Side-chain swaps in a nanobody against sporulation initiation phosphotransferase F

The target is sporulation initiation phosphotransferase F: MKGKVLIVDDQFGIRILLNEVLQKEGYDTYQAANGVHALEIVTKYSPDLVLLDMKIPGMDGIEILKRMKVIDPDIRVIIMTAYGELDMIQEAKELGALTHFAKPFDIDDIRAAVKKYIPISTN

The starting nanobody, numbered sequentially along its chain, is: DVQLQASGGGSVQAGGSLRLSCVASQNIDIFLALGWYRQVPGSQRERVALIYLVTIGYAGSVEGRFTISRDNAKNSIYLQMNNLKPEDSAVYYCRAGGYGNYWGQGTQVTVSS

Predicted starting complex, target first:
């Protein structure tokens, strides 16, 4: 088992792209288009890493991150942002986000970051 | 603040059962998340079971064998562990979160072949 990755993004194209890339790398992937579904997946399936788009309609990305940490204080989250979101990036890092990517992102950088931050132990 | 005391660990042969208990010093209904984690030396702590609001989740390795429950009247959280395997050997920690973040001191579970 290589690890479980949750992709949270309301944009269908982004979710499918990341899903395809990460499944090809051998990860089990989950997708959520909104914050409520993302929190249910985190609770039910305990993903090893979350890719969280900060601009999701209906729930503030910072609020989603806070709730994920309530559910699992060990959860690993990488945020995805629009360019120029420096204050949001700083706030997310203070809440424990591992790193960030601005859109549009380089697929190779995403692939490398997932490999770097996903837990190695599977037992 | 809030203290959590875990108990019920012990040694058991594979296939056996144990029931872990975690007693809180305050009402547990103030917490949004109640769960059990486990850790083997040299490894990262693993989430085993969680109640978050009305949702319950389990690690895939224990699903169908372990059951988390709560008894608010006794300020207690339980983990019923059935059909235990040597891979389940670990220190088990209970957690209460959402109003602070509190951990029990752990209880050792050892499963022999």
């Amino acid at each position: 088992m290589k690890g479980k990755v949750l992709i949270v993004d309301d944009q269908f194209g982004i979710r499918i792209l990341l899903n395809e890339v990460l499944q090809k790398e051998g990860y089990d992937t989950y997708q959520a288009a909104n914050g409520v579904h993302a929190l249910e997946i985190v609770t039910k399936y305990s993903p090893d890493l979350v890719l969280l788009d900060m601009k999701i309609p209906g729930m503030d990305g910072i609020e989603i991150l806070k709730r994920m940490k309530v559910i699992d204080p060990d959860i690993r989250v990488i945020i995805m942002t629009a360019y120029g979101e420096l204050d949001m990036i700083q706030e997310a890092k203070e809440l424990g986000a591992l790193t960030h990517f601005a859109k549009p992102f380089d697929i190779d950088d995403i692939r490398a970051a997932v490999k770097k931050y996903i837990p190695i132990s599977t037992n | 603040d809030v203290q959590l005391q875990a108990s019920g660990g012990g040694s058991v042969q594979a296939g056996g059962s144990l029931r872990l208990s975690c007693v809180a010093s305050q009402n547990i209904d103030i917490f949004l998340a109640l769960g059990w984690y486990r850790q083997v030396p040299g490894s990262q702590r693993e989430r085993v079971a969680l109640i978050y609001l009305v949702t319950i989740g389990y690690a895939g390795s224990v699903e169908g064998r372990f059951t988390i429950s709560r008894d608010n009247a006794k300020n207690s959280i339980y983990l019923q562990m059935n059909n235990l395997k040597p891979e389940d050997s670990a220190v088990y920690y209970c957690r209460a979160g959402g109003y602070g973040n509190y951990w029990g001191q752990g209880t050792q579970v050892t499963v022999s072949s």

Nothing here has been measured; all structures and outcomes are computed predictions.

The first mutant is L32→V/G97→R. The binder's L32, in CDR1, rests against target V70, which G97 in CDR3 only grazes. Swap these in and predicted binding ends up far weaker. No reliable pose emerges, so contacts cannot say which swap is responsible, and the starting design remains the running best.

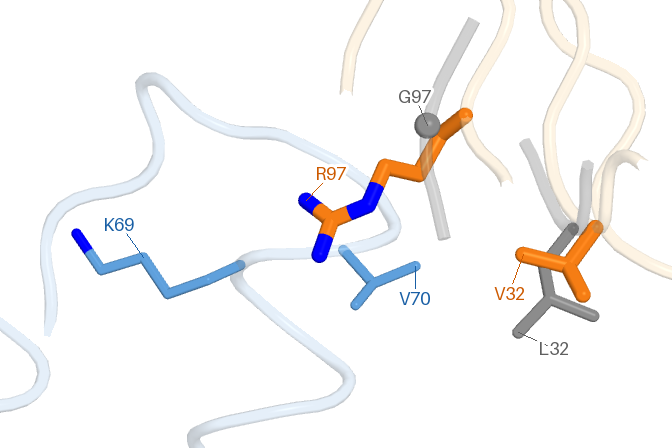
L32→V/G97→R beside target K69 and V70, with old side chains gray, new ones orange and target residues blue. Each close-up shows one of several predicted models, with close polar atoms joined by dashes; the text counts only contacts that most of the models share.

In Y58→T/G97→A, both old residues are marginal: Y58 in CDR2 brushes target K44, and G97 brushes target V70. Predicted binding under this pair is essentially preserved. The replacements are just as peripheral, which may explain the indifference, and neither is kept.

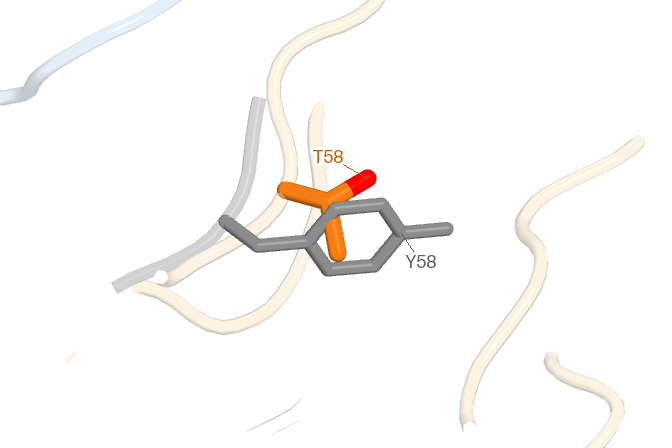
Y58→T, with no target residue near enough to draw.

D29→S/A33→S alters CDR1, where D29 has no lasting contact and A33 lies against target V70. The predicted effect is a tighter hold, and this becomes the running best. S33 hydrogen-bonds to the backbone of target V70 and I71 and packs against both, while S29 stays free. A small hydroxyl reaching exposed backbone at a helix end is a plausible reason, though the swaps are not tested separately.

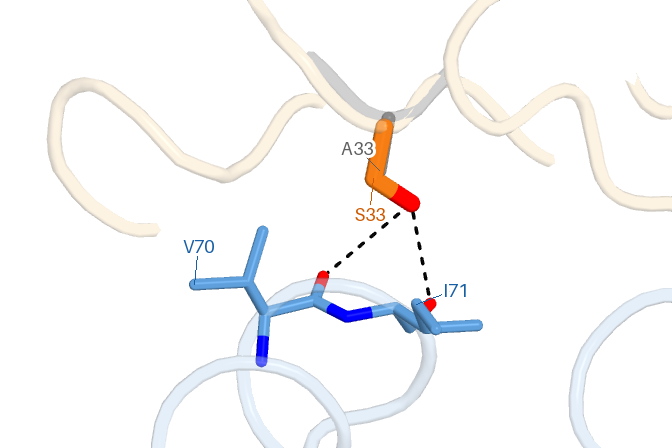
A33→S beside target V70 and I71.

Y52→V/G98→W replaces a CDR2 tyrosine lying on target T43 and I71 and a CDR3 glycine skimming target V70. This mutant's computed affinity is far lower than that of the running best, and it is dropped. Its placement is uncertain; losing the ring's packing or crowding in a tryptophan could each be to blame.

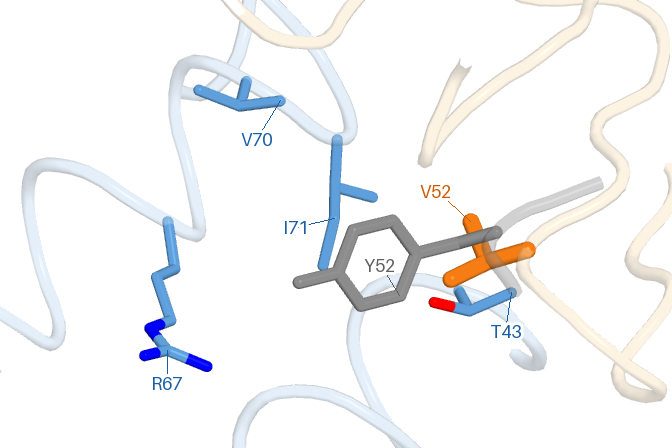
Y52→V beside target T43, R67, V70 and I71.

Next is L50→V/R95→Y. L50 in CDR2 touches target I71, while R95 in CDR3 hydrogen-bonds to the backbone of target V70 and I71 and leans on P73. This binder is predicted to bind more strongly than the running best, and replaces it. V50 now meets target T43, and Y95 keeps the backbone bond to target V70 while covering V70 and P73. Binder Y52 gains a hydrogen bond to target R67, although S33 lets go of target I71. The benefit may come from this wider resettling.

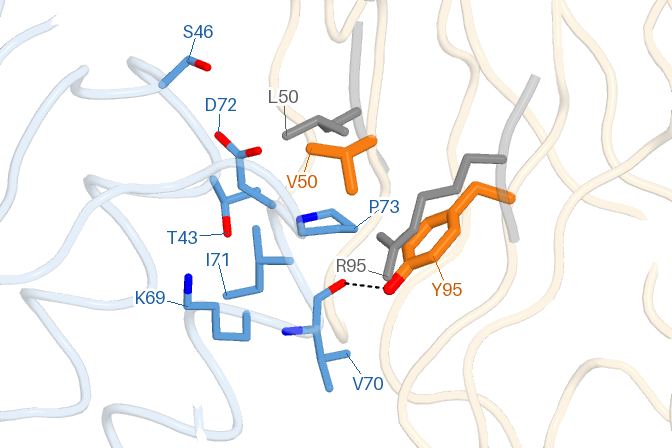
L50→V/R95→Y among target T43, S46, K69, V70, I71, D72 and P73.

T55→I/I56→T/Y95→R/G97→A spans two loops. In CDR2, T55 sits on target T43 and K44, which I56 merely brushes; in CDR3, Y95 holds target V70 and P73, and G97 grazes V70. With these swaps, modelled affinity climbs, and all four carry forward. I55 extends its packing to target E40, the restored R95 bonds to the backbone of target K69 and V70, and framework Y37 gains a backbone bond to target I71. Isoleucine probably suits the aliphatic stems of the target's glutamate and lysine, but its share cannot be isolated.

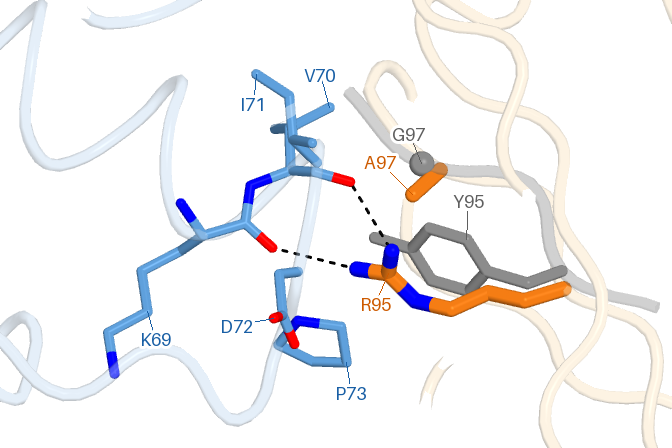
Y95→R/G97→A beside target K69, V70, I71, D72 and P73.

In L32→N/Y52→F, the leucine is by now only glancing off target V70, whereas Y52 lies on target T43 and I71 and hydrogen-bonds to R67. Make both swaps and the binder comes out much weaker in the prediction, so neither stays. F52 still packs in place but cannot make the hydrogen bond, and N32 remains marginal. That points to the missing hydroxyl, although asparagine could also disturb CDR1.

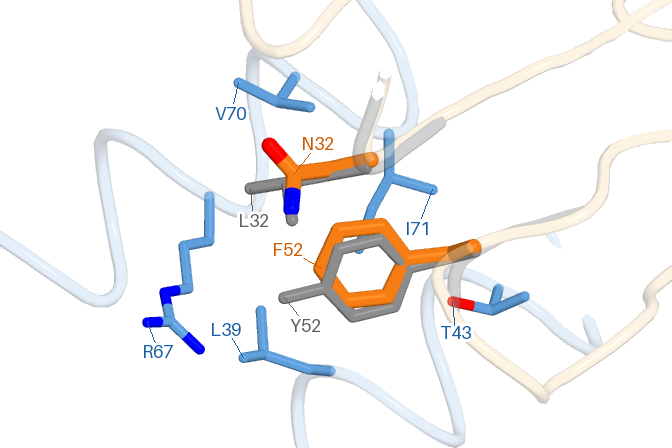
L32→N/Y52→F with target L39, T43, R67, V70 and I71.

V54→T/N101→D changes a CDR2 and a CDR3 residue, neither in persistent contact with the target. Computed binding is improved, making this the running best. The new residues also stay off the target, but binder Y52 picks up target L39 and binder A97 settles against target V70. The effect is presumably indirect, and the contacts do not reveal how it arises.

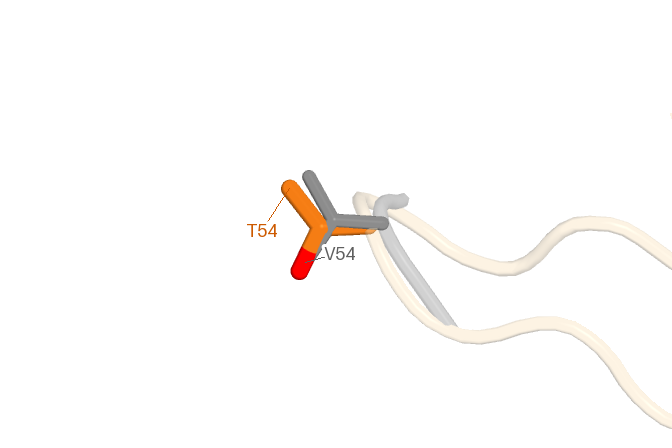
V54→T, with no target residue within drawing distance.

R95→Y/G98→Y takes out the arginine that bonds to the backbone of target K69 and V70, along with a glycine at the edge of V70. The modelled hold becomes far looser, and the mutant is set aside. Y95 bonds to target V70 but not K69, Y98 hardly engages, and binder Y37 trades its bond to target I71 for one to D72. Since Y95 appeared in an earlier improvement, the trouble may be bulk at 98 or the altered surroundings of 95.

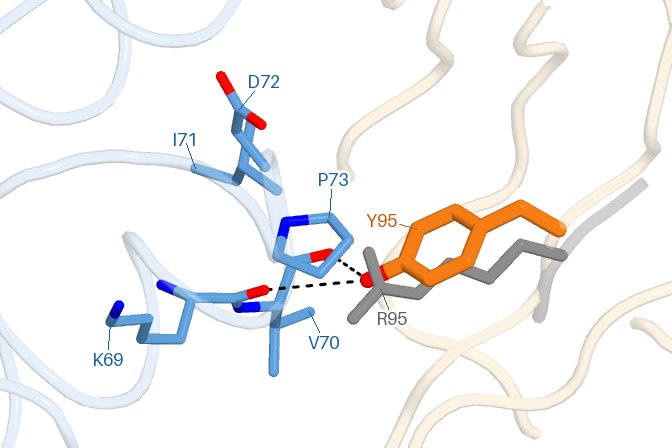
R95→Y beside target K69, V70, I71, D72 and P73.

S33→L/Y52→P/G57→F/Y58→L replaces the serine bonded to target V70, the tyrosine spanning target L39, T43, R67 and I71, and two CDR2 residues that skim target K44. Predicted affinity is much lower than for the running best, which stands. No dependable pose is found. Losing the hydroxyls at 33 and 52 could be enough, and proline may also distort CDR2.

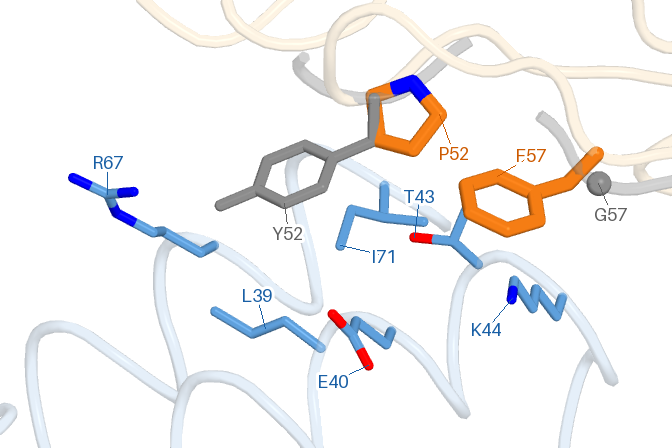
Y52→P/G57→F laid onto the earlier design's pose, with target L39, E40, T43, K44, R67 and I71.

In L32→K/S33→W/I55→Y/A97→N, I55 lies across target E40, T43 and K44, and the other three surround target V70, L32 only loosely. This binder is expected to bind far more weakly than the running best and is discarded. It cannot be placed with confidence; perhaps the larger side chains leave too little room for the target's helices.

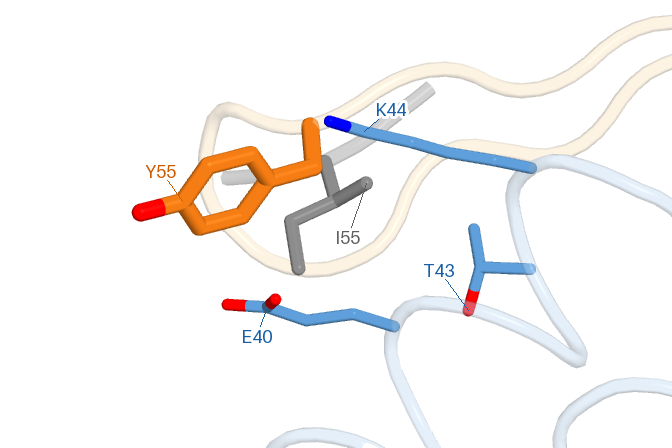
I55→Y superposed on the earlier design's pose, with target E40, T43 and K44.

I55→V/R95→S shortens both the isoleucine on target E40, T43 and K44 and the arginine on target K69, V70 and P73. Here predicted affinity drops steeply, leaving the running best unchanged. V55 no longer reaches target E40, S95 makes no sustained contact, and binder Y37 loses its bond to target I71. Serine is probably too short to span the gap, though valine may add to the loss.

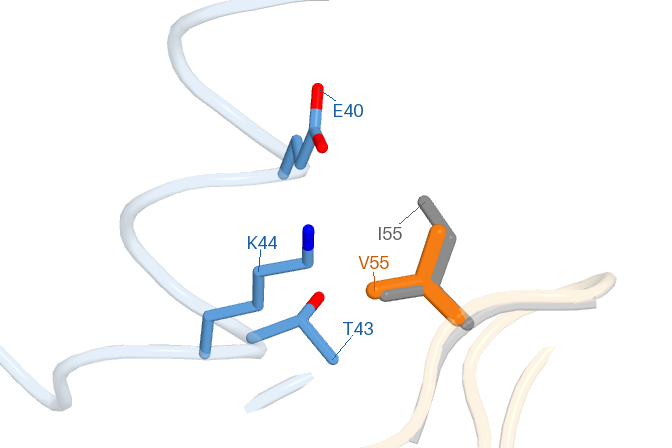
I55→V beside target E40, T43 and K44.

L32→K/S33→L/I55→K/G57→S changes the CDR1 pair facing target V70 and the CDR2 pair facing target T43 and K44, with S33 and I55 supplying the firm contacts. Put these in and the modelled binder ends up far weaker, so none is retained. There is no trustworthy pose to read, but lysine near target K44 could be repelled, and leucine cannot offer the serine's hydrogen bond.

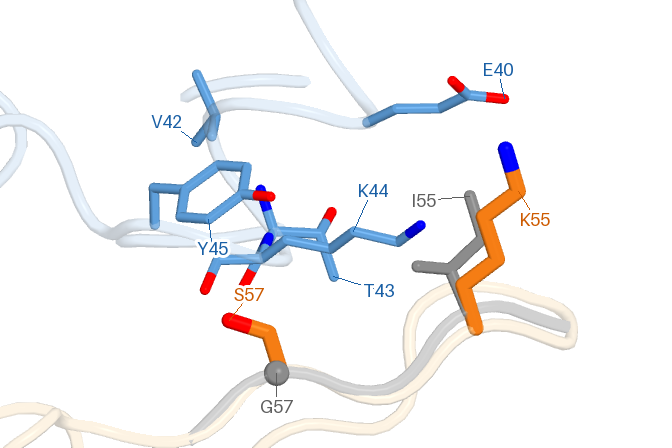
I55→K/G57→S laid onto the earlier design's pose, with target E40, V42, T43, K44 and Y45.

R95→S/A97→G trims CDR3, where R95 bonds to the target backbone and A97 rests on target V70. Predicted binding is severely impaired, and the running best stays. S95 again falls short, G97 scarcely meets target V70, and framework Y37 and W103 lose their bond to target I71 and packing on P73, respectively. With I55 intact this time, suspicion falls more heavily on losing the arginine.

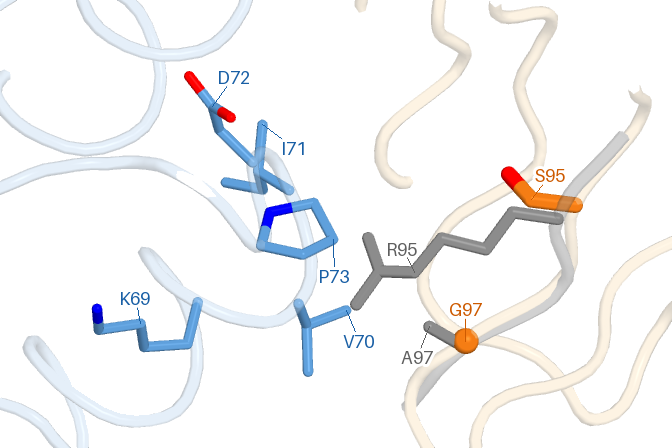
R95→S/A97→G beside target K69, V70, I71, D72 and P73.

S33→P/G57→L exchanges the serine bonded to target V70 and a glycine lightly touching target T43 and K44. The computed effect is a much looser hold, and both swaps are left behind. No clear binding mode emerges. Proline removes the hydroxyl and constrains the backbone, while leucine may not fit where glycine did.

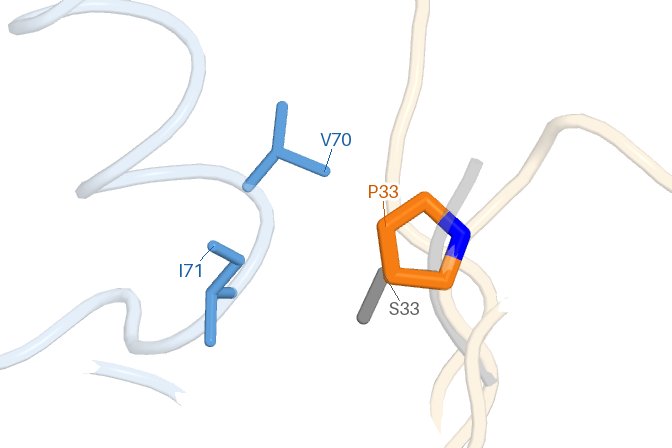
S33→P superposed on the earlier design's pose, with target V70 and I71.

In T56→Q/R95→N, T56 only skirts target T43 and K44, while R95 engages target K69, V70 and P73. The mutant's expected affinity is far below that of the running best. Q56 stays peripheral, N95 finds no stable partner, and binder A97 comes away from target V70. Polarity at 95 seems insufficient without reach.

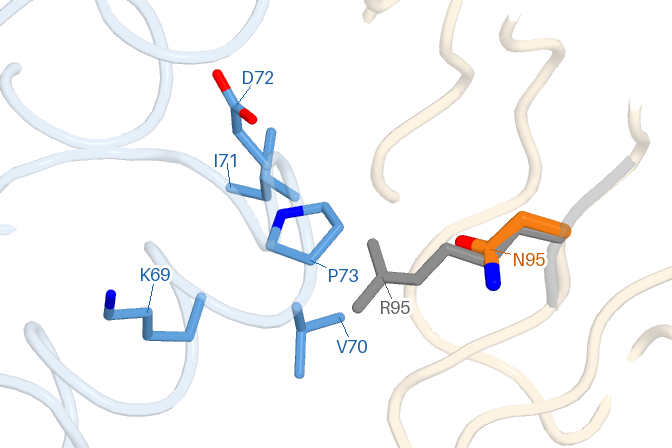
R95→N beside target K69, V70, I71, D72 and P73.

The best design overall carries D29→S/A33→S/L50→V/V54→T/T55→I/I56→T/G97→A/N101→D. It has a confidently modelled interface and is predicted to bind far better than the start: DVQLQASGGGSVQAGGSLRLSCVASQNISIFLSLGWYRQVPGSQRERVAVIYLTITGYAGSVEGRFTISRDNAKNSIYLQMNNLKPEDSAVYYCRAAGYGDYWGQGTQVTVSS

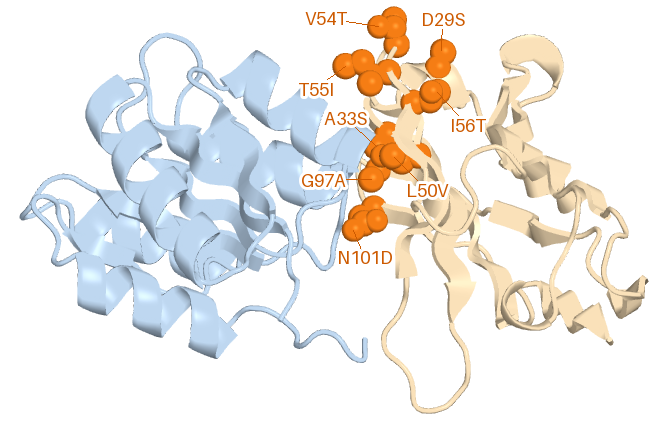
The whole final complex, with the target pale blue, the binder pale orange and side chains that differ from the start as orange spheres.

The predictions favor a binder that hydrogen-bonds to the target backbone at the helix end K69–I71 while covering the neighboring helix around T43. That means a small hydroxyl at binder position 33, a long donor such as arginine at 95, and a compact residue such as alanine at 97. In CDR2 they favor tyrosine at 52, with its ring on target L39, T43 and I71 and a hydrogen bond to R67, and isoleucine at 55, reaching target E40. The framework, never varied, supplies the rest: R45 pairs with target D74, R47 bonds to target V42, T43 and S46, and Y37 and W103 pack against target P73.

The changes to avoid, by these predictions, are short polar residues at 95, bulk or proline at 33, loss of the tyrosine at 52 and, more tentatively, large residues at 57 or 98. Every mutant combines swaps, so each of these preferences is an inference.